Mutations in an antibody Fv against an MmcQ/YjbR family protein

The target was an MmcQ/YjbR family DNA-binding protein from Alphaproteobacteria: MTRTDLIALYEAAIAASGKYPRKGKANPYTSANGHMFSQINKDDQLGIRLPKARQQDLLDSHGAGPFKSYGATMRDYVCLTEEMLGDPALITALLDEGFAFVSAMPPGGKK

The starting Fv, with its heavy chain (HC) and light chain (LC) each numbered sequentially, was: VH: QVQLQQSGAELMKPGASVKISCKSTGYTFTSYDMEWIKQRPGHGLEWIGEIRIKNGDTNYNEKFKGKATFTADTSSNTAYMQLSSLTFEDSAVYYCAREAGTGTGGGMGYWGQGTSVTVSS VL: DIVMTQSPSSLSASLGGRVTITCKASQDVFGAVGWYQHRPGKGPRLLIHYGDNLQPGIPSRFSGGGSGRDYSFNISNLEPEDIATYYCLQYPDDKTFGGGTKLEIK

Co-folded model of the target and the binder:
Amino acid sequence: MTRTDLIALYEAAIAASGKYPRKGKANPYTSANGHMFSQINKDDQLGIRLPKARQQDLLDSHGAGPFKSYGATMRDYVCLTEEMLGDPALITALLDEGFAFVSAMPPGGKK
Amino acid sequence: QVQLQQSGAELMKPGASVKISCKSTGYTFTSYDMEWIKQRPGHGLEWIGEIRIKNGDTNYNEKFKGKATFTADTSSNTAYMQLSSLTFEDSAVYYCAREAGTGTGGGMGYWGQGTSVTVSS
Amino acid sequence: DIVMTQSPSSLSASLGGRVTITCKASQDVFGAVGWYQHRPGKGPRLLIHYGDNLQPGIPSRFSGGGSGRDYSFNISNLEPEDIATYYCLQYPDDKTFGGGTKLEIK
Repeated sequence: MTRTDLIALYEAAIAASGKYPRKGKANPYTSANGHMFSQINKDDQLGIRLPKARQQDLLDSHGAGPFKSYGATMRDYVCLTEEMLGDPALITALLDEGFAFVSAMPPGGKK
Repeated sequence: QVQLQQSGAELMKPGASVKISCKSTGYTFTSYDMEWIKQRPGHGLEWIGEIRIKNGDTNYNEKFKGKATFTADTSSNTAYMQLSSLTFEDSAVYYCAREAGTGTGGGMGYWGQGTSVTVSS
Repeated sequence: DIVMTQSPSSLSASLGGRVTITCKASQDVFGAVGWYQHRPGKGPRLLIHYGDNLQPGIPSRFSGGGSGRDYSFNISNLEPEDIATYYCLQYPDDKTFGGGTKLEIK
């Protein structure tokens, strides 16, 4: 999958939810409550920030492992596999879970 | 050892174009993005843009669109930046830098020695 | 466009001392800040990435921190080799350097 195809897939999944805008230019991301909860890294991978139980579930069910960006392993992020990217409804559901996860956190940063 | 060797200093006239080279050794050239940075005398560092060596995709700082053009030659492990329509404001030291890690970004981990461009009438 | 406001623009300190440099972003950058050293006659080098991650080979007397819009960089036990200009950089999208901090050691 090309980066262009991945970005198009990501934007479509975000639009299907309608709850949060896509931000960024070369490195697309989403955020809520002052926390980032999804992004496309420079390695053309999609990462979503999820609760630890969901991280384990997706590791067990899909082999989805840790996500790296900005030169670091991103805390609480799961790297979506190619199989997962073939399921647009799953992408939107996971994005919505990530949105809910960070929305329940204490507000991040100052605006 | 990662090394980036840039071409030598250039003395140019206004209106001309210049092409700066950045030859890479010690790593897989196609696995990393190459960054370009400008520093005018007495000024700070300024990001010009980047090229993804793997596929040639470019991302320019809006300020440098139309001024800078990035290319790469994977057979010689060399990245290039061309500056067009030179003015006095283009007089600077220009750096190439490789991103710190594959696909993750992390900033500009390895830098070339710099290429001085002087534009004078 | 994200502006990185770096403070101070210059500072002077004693050998063995400690200094702090700050950068404030015009919007949240989610920890994606790096710190660079530019010594006279040398190319710049990356010291710290993603807010507080030390590059391999960089001494632990360099440190970073912060979140949201507010980031800091510290050097302890100052050495003569630390005479340099230091820059912050944000990089989630368009990359923007701070204005720089010239460090002198007296």

All structures and mutation effects were computational predictions, not measurements.

1. With HC aspartate 33 to isoleucine and HC arginine 52 to lysine introduced, predicted affinity held steady, and the starting design was kept. HC Ile33 lay against target Lys42 where the aspartate had formed a salt bridge, and HC Glu99 also lost its bridge to that lysine. HC Lys52 gained a hydrogen bond to the target Lys42 backbone and a salt bridge to target Asp44, which may have offset the losses.

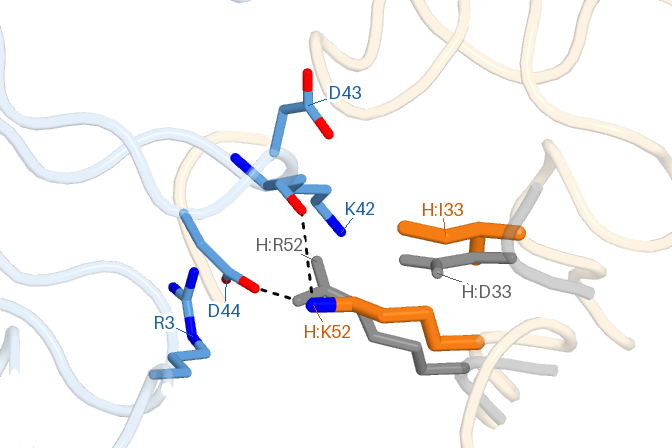
HC Asp33 to isoleucine and HC Arg52 to lysine, with old side chains in gray, new ones in orange, and target Arg3, Lys42, Asp43 and Asp44 in blue. Here and below, any dashes link polar atoms that lie close in one sampled model; the description keeps to bonds found in a majority of the models.

2. For HC arginine 52 to lysine alone, the predicted effect on binding was neutral. The arginine had rested on target Lys42, close to the like charge of target Arg3. The lysine avoided that neighbor and hydrogen-bonded to the Lys42 backbone, while LC Asp94 lost its packing against target Lys25. Either positive side chain seemed acceptable, and arginine stayed.

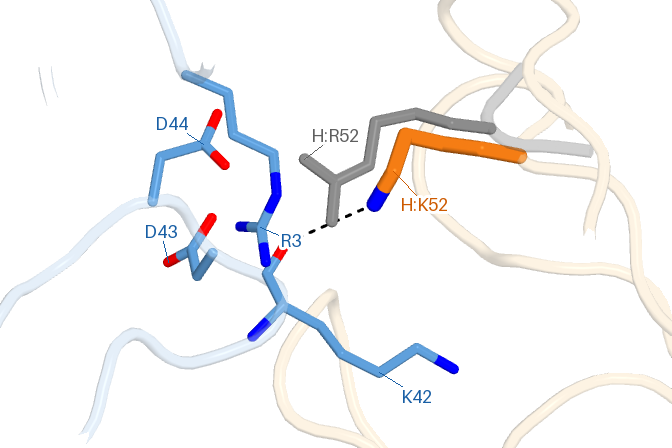
HC Arg52 to lysine, shown with target Arg3, Lys42, Asp43 and Asp44.

3. Carrying LC phenylalanine 30 to leucine and LC aspartate 93 to serine, the Fv was predicted to bind far more weakly than the starting design. LC Phe30 had covered target Tyr29, Ser31, His35 and Met36, and LC Asp93 had hydrogen-bonded to the backbone of target Lys25 and Ala26. The mutant could not be placed reliably on the target. Losing the ring, the carboxylate or both could have been responsible.

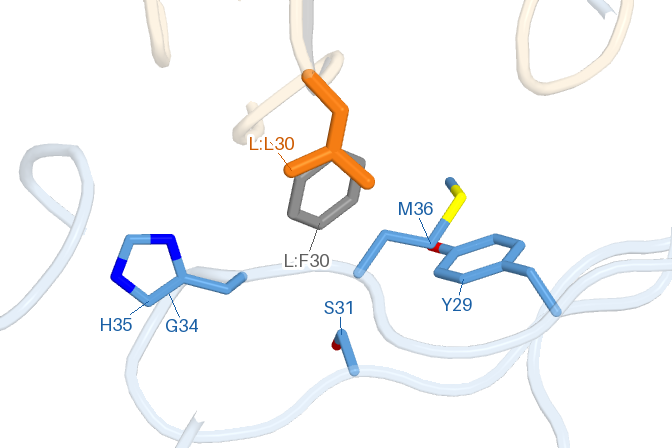
LC Phe30 to leucine, overlaid on the earlier pose beside target Tyr29, Ser31, His35 and Met36.

4. With HC arginine 52 to aspartate and LC aspartate 94 to serine, computed affinity fell sharply, and no dependable binding geometry emerged. The pair removed the side chains that had leaned on target Lys42 and formed a salt bridge with target Lys25, respectively. It also added an acid to an already acidic HC surface, but neither mutation was tested alone.

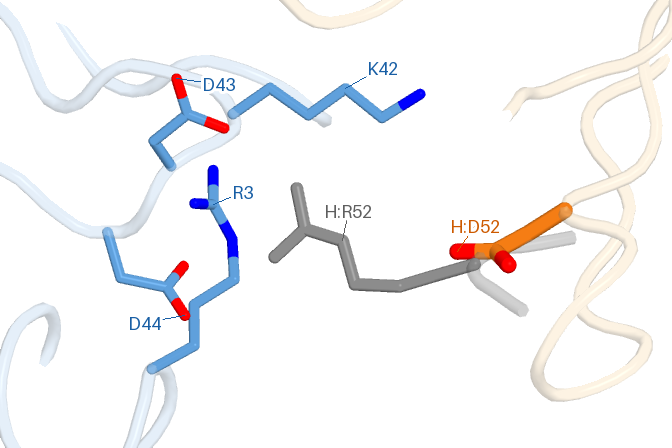
HC Arg52 to aspartate, shown with target Arg3, Lys42, Asp43 and Asp44.

5. For LC proline 92 to isoleucine with LC aspartate 93 to tyrosine, the modelled effect on binding was unfavorable. The proline had sat against target Tyr70, whereas the isoleucine only grazed target Asn27, Met36 and Gln39. LC Tyr93 exchanged the hydrogen bonds to target Lys25 and Ala26 for packing and a hydrogen bond with target Tyr29. The Fv shifted, and HC Thr104 and LC Ala32 lost contacts with target Tyr70, a disruption that probably outweighed the gain.

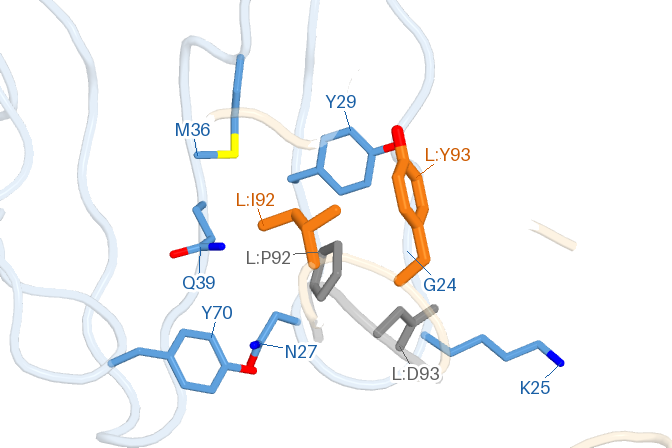
LC Pro92 to isoleucine and LC Asp93 to tyrosine, with target Lys25, Asn27, Tyr29, Met36 and Tyr70.

6. Carrying HC threonine 104 to glutamine, the Fv was expected to bind much like the starting design, which remained the best design so far. Glutamine added a hydrogen bond to target Asp43 and preserved both the packing against target Lys68 and the main-chain hydrogen bonds with target Tyr70 and Gly71. The extra bond may have merely replaced one to water.

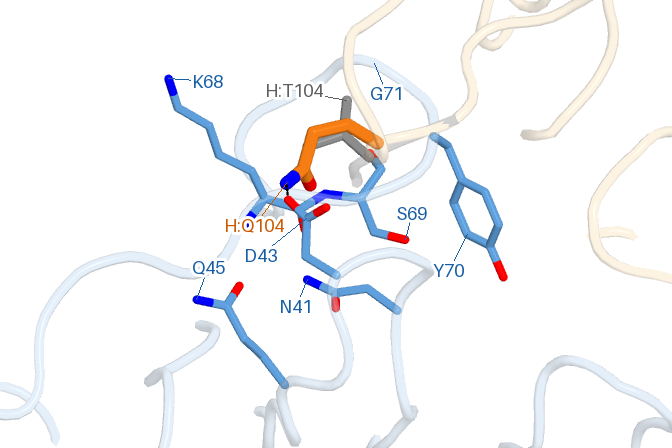
HC Thr104 to glutamine, with target Asp43, Lys68, Tyr70 and Gly71.

7. With LC phenylalanine 30 to tryptophan introduced, predicted affinity rose, and this became the best design so far. Tryptophan retained the contacts with target Tyr29, Ser31, His35 and Met36 and extended to target Gly34. Its larger ring plausibly covered this patch more fully, enough to outweigh losses elsewhere, including the hydrogen bond from LC His49 to target Gly71.

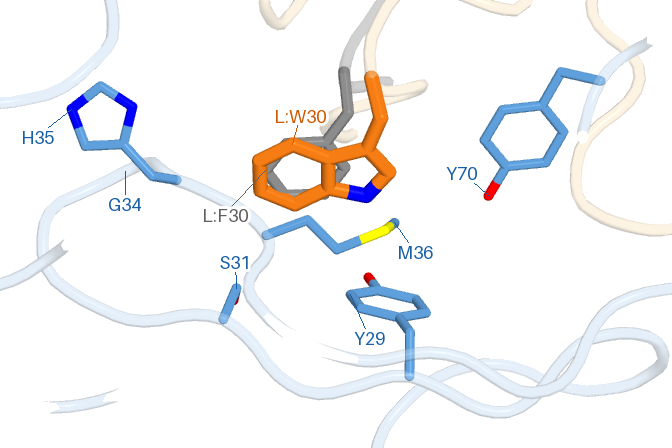
LC Phe30 to tryptophan, with target Tyr29, Ser31, Gly34, His35 and Met36.

8. For LC proline 92 to threonine, the predicted effect on binding was strongly favorable, and the mutation was carried forward with LC Trp30. Threonine still rested against target Tyr70, and its backbone now hydrogen-bonded to target Asn27. Proline restricts the main chain and has no amide hydrogen, so replacing it may have allowed this bond. Proline had also been removed in design 5, but there the Tyr70 contact and LC Asp93 were lost too.

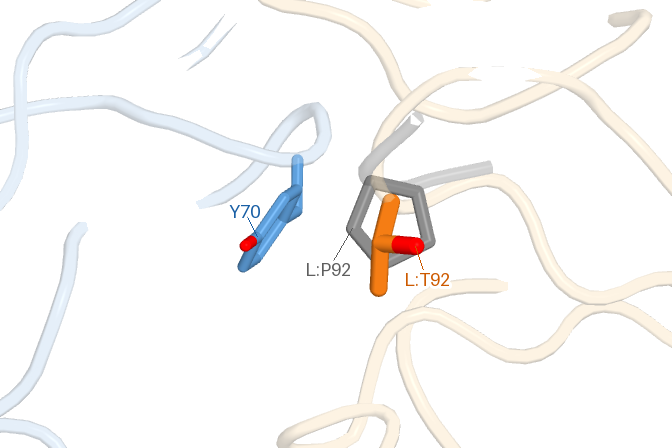
LC Pro92 to threonine, beside target Tyr70.

9. Carrying LC glycine 31 to aspartate, the Fv was predicted to bind no differently from the best design so far, and glycine stayed. Neither residue made a consistent contact with the target, which probably explained the tolerance. LC Asp93 lost its contacts with target Lys25 at no evident cost.

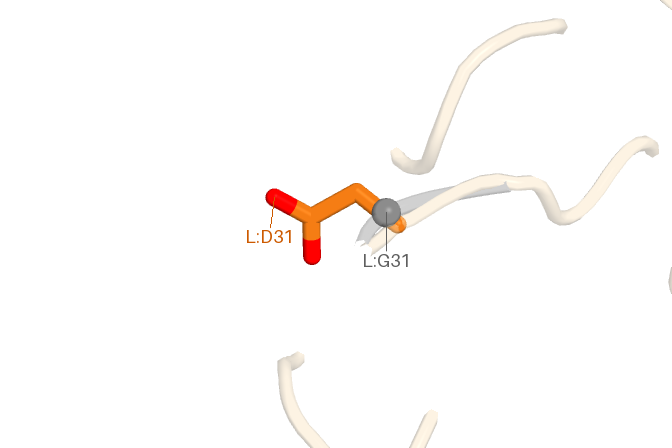
LC Gly31 to aspartate, with no target residue near enough to draw.

10. With HC lysine 54 to arginine, computed affinity stayed level, and the mutation was not kept. In the best design so far, the lysine formed a salt bridge with target Asp43, and arginine reproduced it, as one positive side chain often can for another. LC Asp93 again let go of target Lys25.

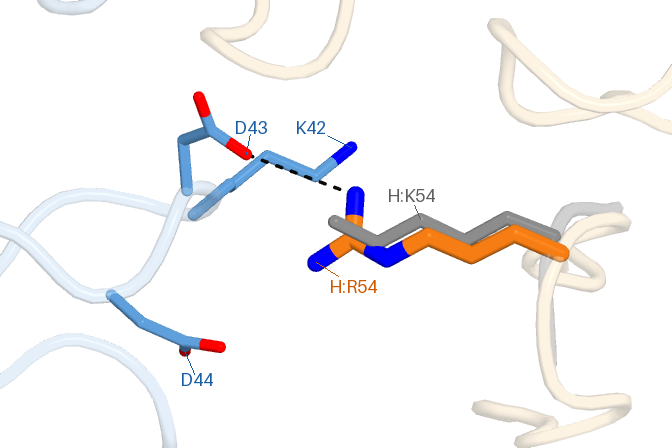
HC Lys54 to arginine, with target Lys42, Asp43 and Asp44.

11. For HC glycine 106 to aspartate with LC aspartate 94 to asparagine, the expected effect on binding was unfavorable. HC Asp106, like the glycine, only brushed target Tyr70 and Gly71, and LC Asn94 gave up a marginal contact with target Lys25. Elsewhere, HC Glu99 lost its salt bridge to target Lys42 and LC Thr92 came away from target Tyr70. These indirect losses may have outweighed new contacts from HC Arg52 to target Asp44 and from LC His49 to target Gly71.

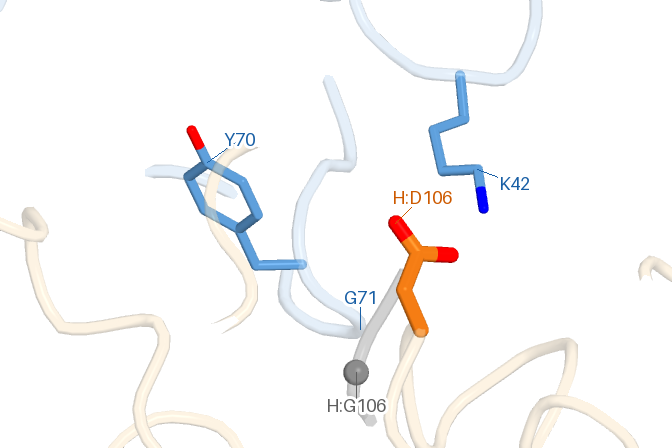
HC Gly106 to aspartate, with target Lys42, Tyr70 and Gly71.

12. Carrying HC glycine 105 to phenylalanine and LC threonine 92 to tyrosine, the Fv was modelled as a much weaker binder than the best design so far. Both original residues had been near target Tyr70, the glycine only skimming it. Adding aromatic rings there may have crowded the site, but the mutant's placement was too uncertain to show this.

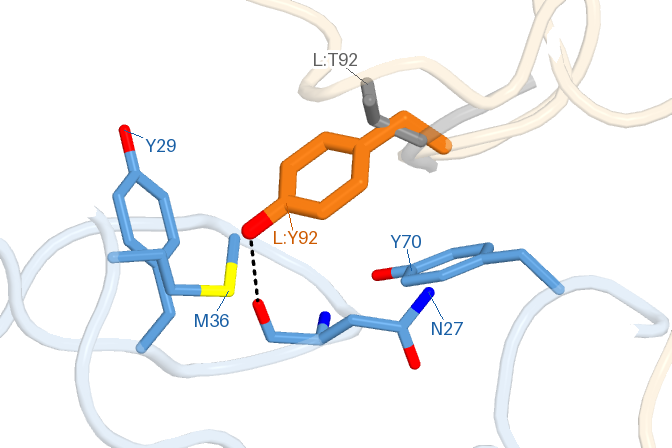
LC Thr92 to tyrosine, with target Asn27, Tyr29, Met36 and Tyr70.

13. With HC glycine 103 to valine and LC threonine 92 to leucine introduced, predicted affinity rose, and both joined LC Trp30 in the best design so far. HC Val103 packed against target Lys42, which the glycine had scarcely reached. LC Leu92 contacted target Tyr29 as well as Tyr70, and its backbone hydrogen bond moved from target Asn27 to Tyr70. HC Arg52 gained a salt bridge to target Asp44, and HC Asn59 engaged target Lys25 and Ala26. Aliphatic side chains suit both the hydrocarbon part of a lysine and the rings of tyrosines, so either mutation could have contributed.

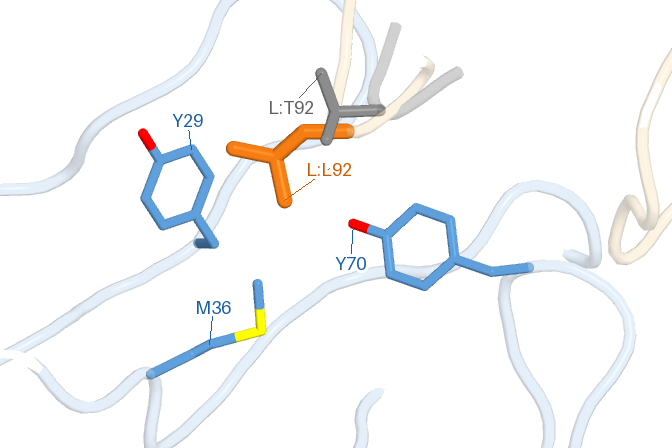
LC Thr92 to leucine, with target Tyr29, Met36 and Tyr70.

14. For LC aspartate 93 to threonine, the computed effect on binding was strongly unfavorable. The aspartate had hydrogen-bonded to the backbone of target Lys25, Ala26 and Asn27. Threonine still touched this loop but made none of those bonds, and HC Asn59 and HC Tyr60 lost their hold on it. A new salt bridge from LC Asp1 to target Lys25 did not compensate. The carboxylate, a good acceptor for backbone amides, probably anchored the loop, consistent with designs 3 and 5.

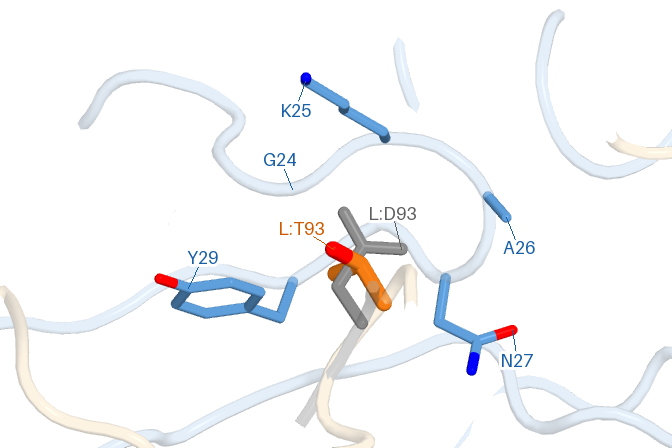
LC Asp93 to threonine, with target Gly24, Lys25, Ala26, Asn27 and Tyr29.

15. Carrying LC aspartate 28 to leucine and LC leucine 92 to tryptophan, the Fv was predicted to bind far more weakly than the best design so far. LC position 28 hardly met the target before or after. LC Trp92 reached target Met36 and Gln39 in addition to Tyr29 and Tyr70, but HC Glu35 lost its salt bridge to target Lys42, and HC Asn59 parted from target Lys25 and Ala26. The bulky ring may have disturbed the wider fit, although an effect of LC Leu28 could not be excluded.

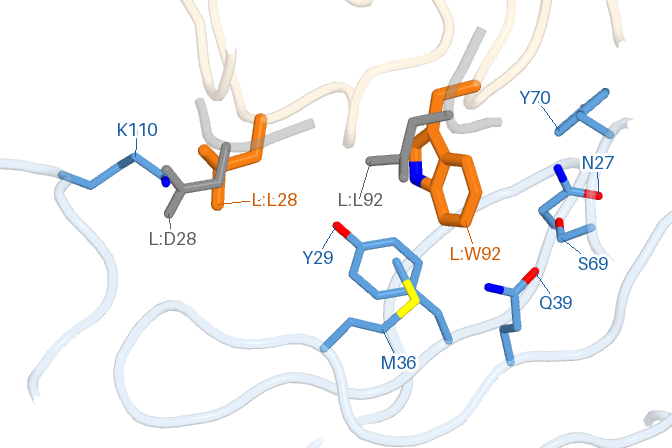
LC Asp28 to leucine and LC Leu92 to tryptophan, with target Tyr29, Met36, Gln39, Tyr70 and Lys110.

16. With LC alanine 32 to glutamate, modelled affinity dropped steeply, and no trustworthy arrangement of the complex was found. The alanine's methyl group had sat against target Tyr70. A longer, charged side chain probably could not fit there or be buried without a partner.

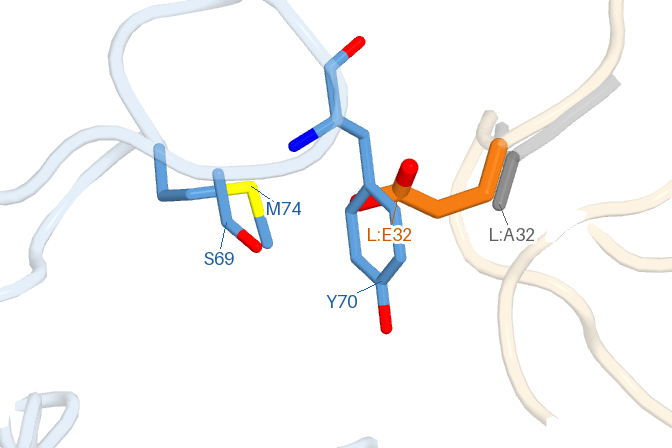
LC Ala32 to glutamate, overlaid on the earlier pose beside target Ser69, Tyr70 and Met74.

17. For HC threonine 104 to alanine, the predicted effect on binding was neutral, and threonine stayed. It had touched target Asp43 and made main-chain hydrogen bonds with target Tyr70 and Gly71, whereas alanine had no persistent contact. The contacts did not explain why this cost nothing, though design 6 had also found the position tolerant.

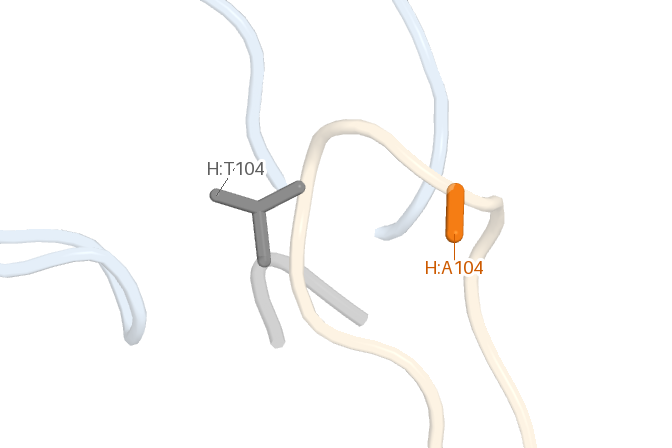
HC Thr104 to alanine, with the earlier binder overlaid on the new pose and no target residue near enough to draw.

The best design overall was design 13, with HC glycine 103 to valine, LC phenylalanine 30 to tryptophan and LC proline 92 to leucine relative to the start: VH: QVQLQQSGAELMKPGASVKISCKSTGYTFTSYDMEWIKQRPGHGLEWIGEIRIKNGDTNYNEKFKGKATFTADTSSNTAYMQLSSLTFEDSAVYYCAREAGTVTGGGMGYWGQGTSVTVSS VL: DIVMTQSPSSLSASLGGRVTITCKASQDVWGAVGWYQHRPGKGPRLLIHYGDNLQPGIPSRFSGGGSGRDYSFNISNLEPEDIATYYCLQYLDDKTFGGGTKLEIK

It was predicted to bind far better than the starting design, and its interface was modelled with confidence.

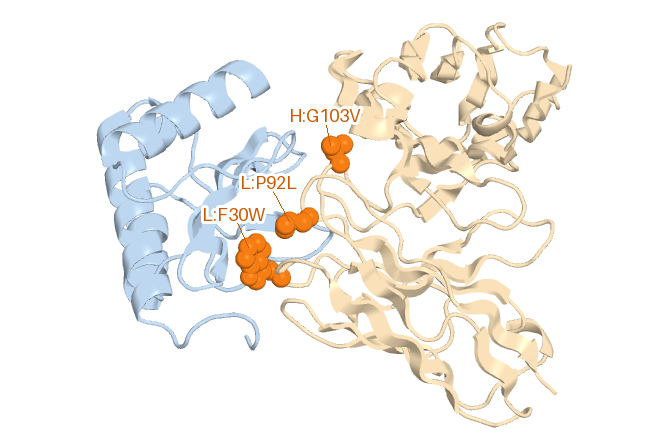
The final complex, with the target in pale blue, the binder in pale orange and the mutated side chains as orange spheres.

Against this target, the predictions favored a large aromatic at LC position 30, tryptophan over phenylalanine, covering target Tyr29, Ser31 and Gly34 to Met36. They favored aspartate at LC position 93, bonded to the backbone of target Lys25 to Asn27, and every design that replaced it fared worse. Around target Tyr70, they favored a small LC Ala32 and a medium-sized residue at LC position 92, alongside the untested LC Tyr50 and Tyr91. Threonine at position 92 gave a large gain alone, and leucine improved on it in combination with HC Val103.

In the best design, target Lys42 paired with the acids HC Asp33, Glu35, Glu50 and Glu99 and lay against HC Arg52 and Val103, although design 1 suggested that not every salt bridge was required. Arginine and lysine were interchangeable at HC positions 52 and 54, and HC position 104 and LC position 31 tolerated the mutations tried. The predictions argued against replacing LC Asp93 or putting a long, charged side chain at LC position 32. On the less certain evidence of paired mutations, they also disfavored aromatics at LC position 92 or HC position 105, acids at HC positions 52 or 106, and the loss of LC Asp94.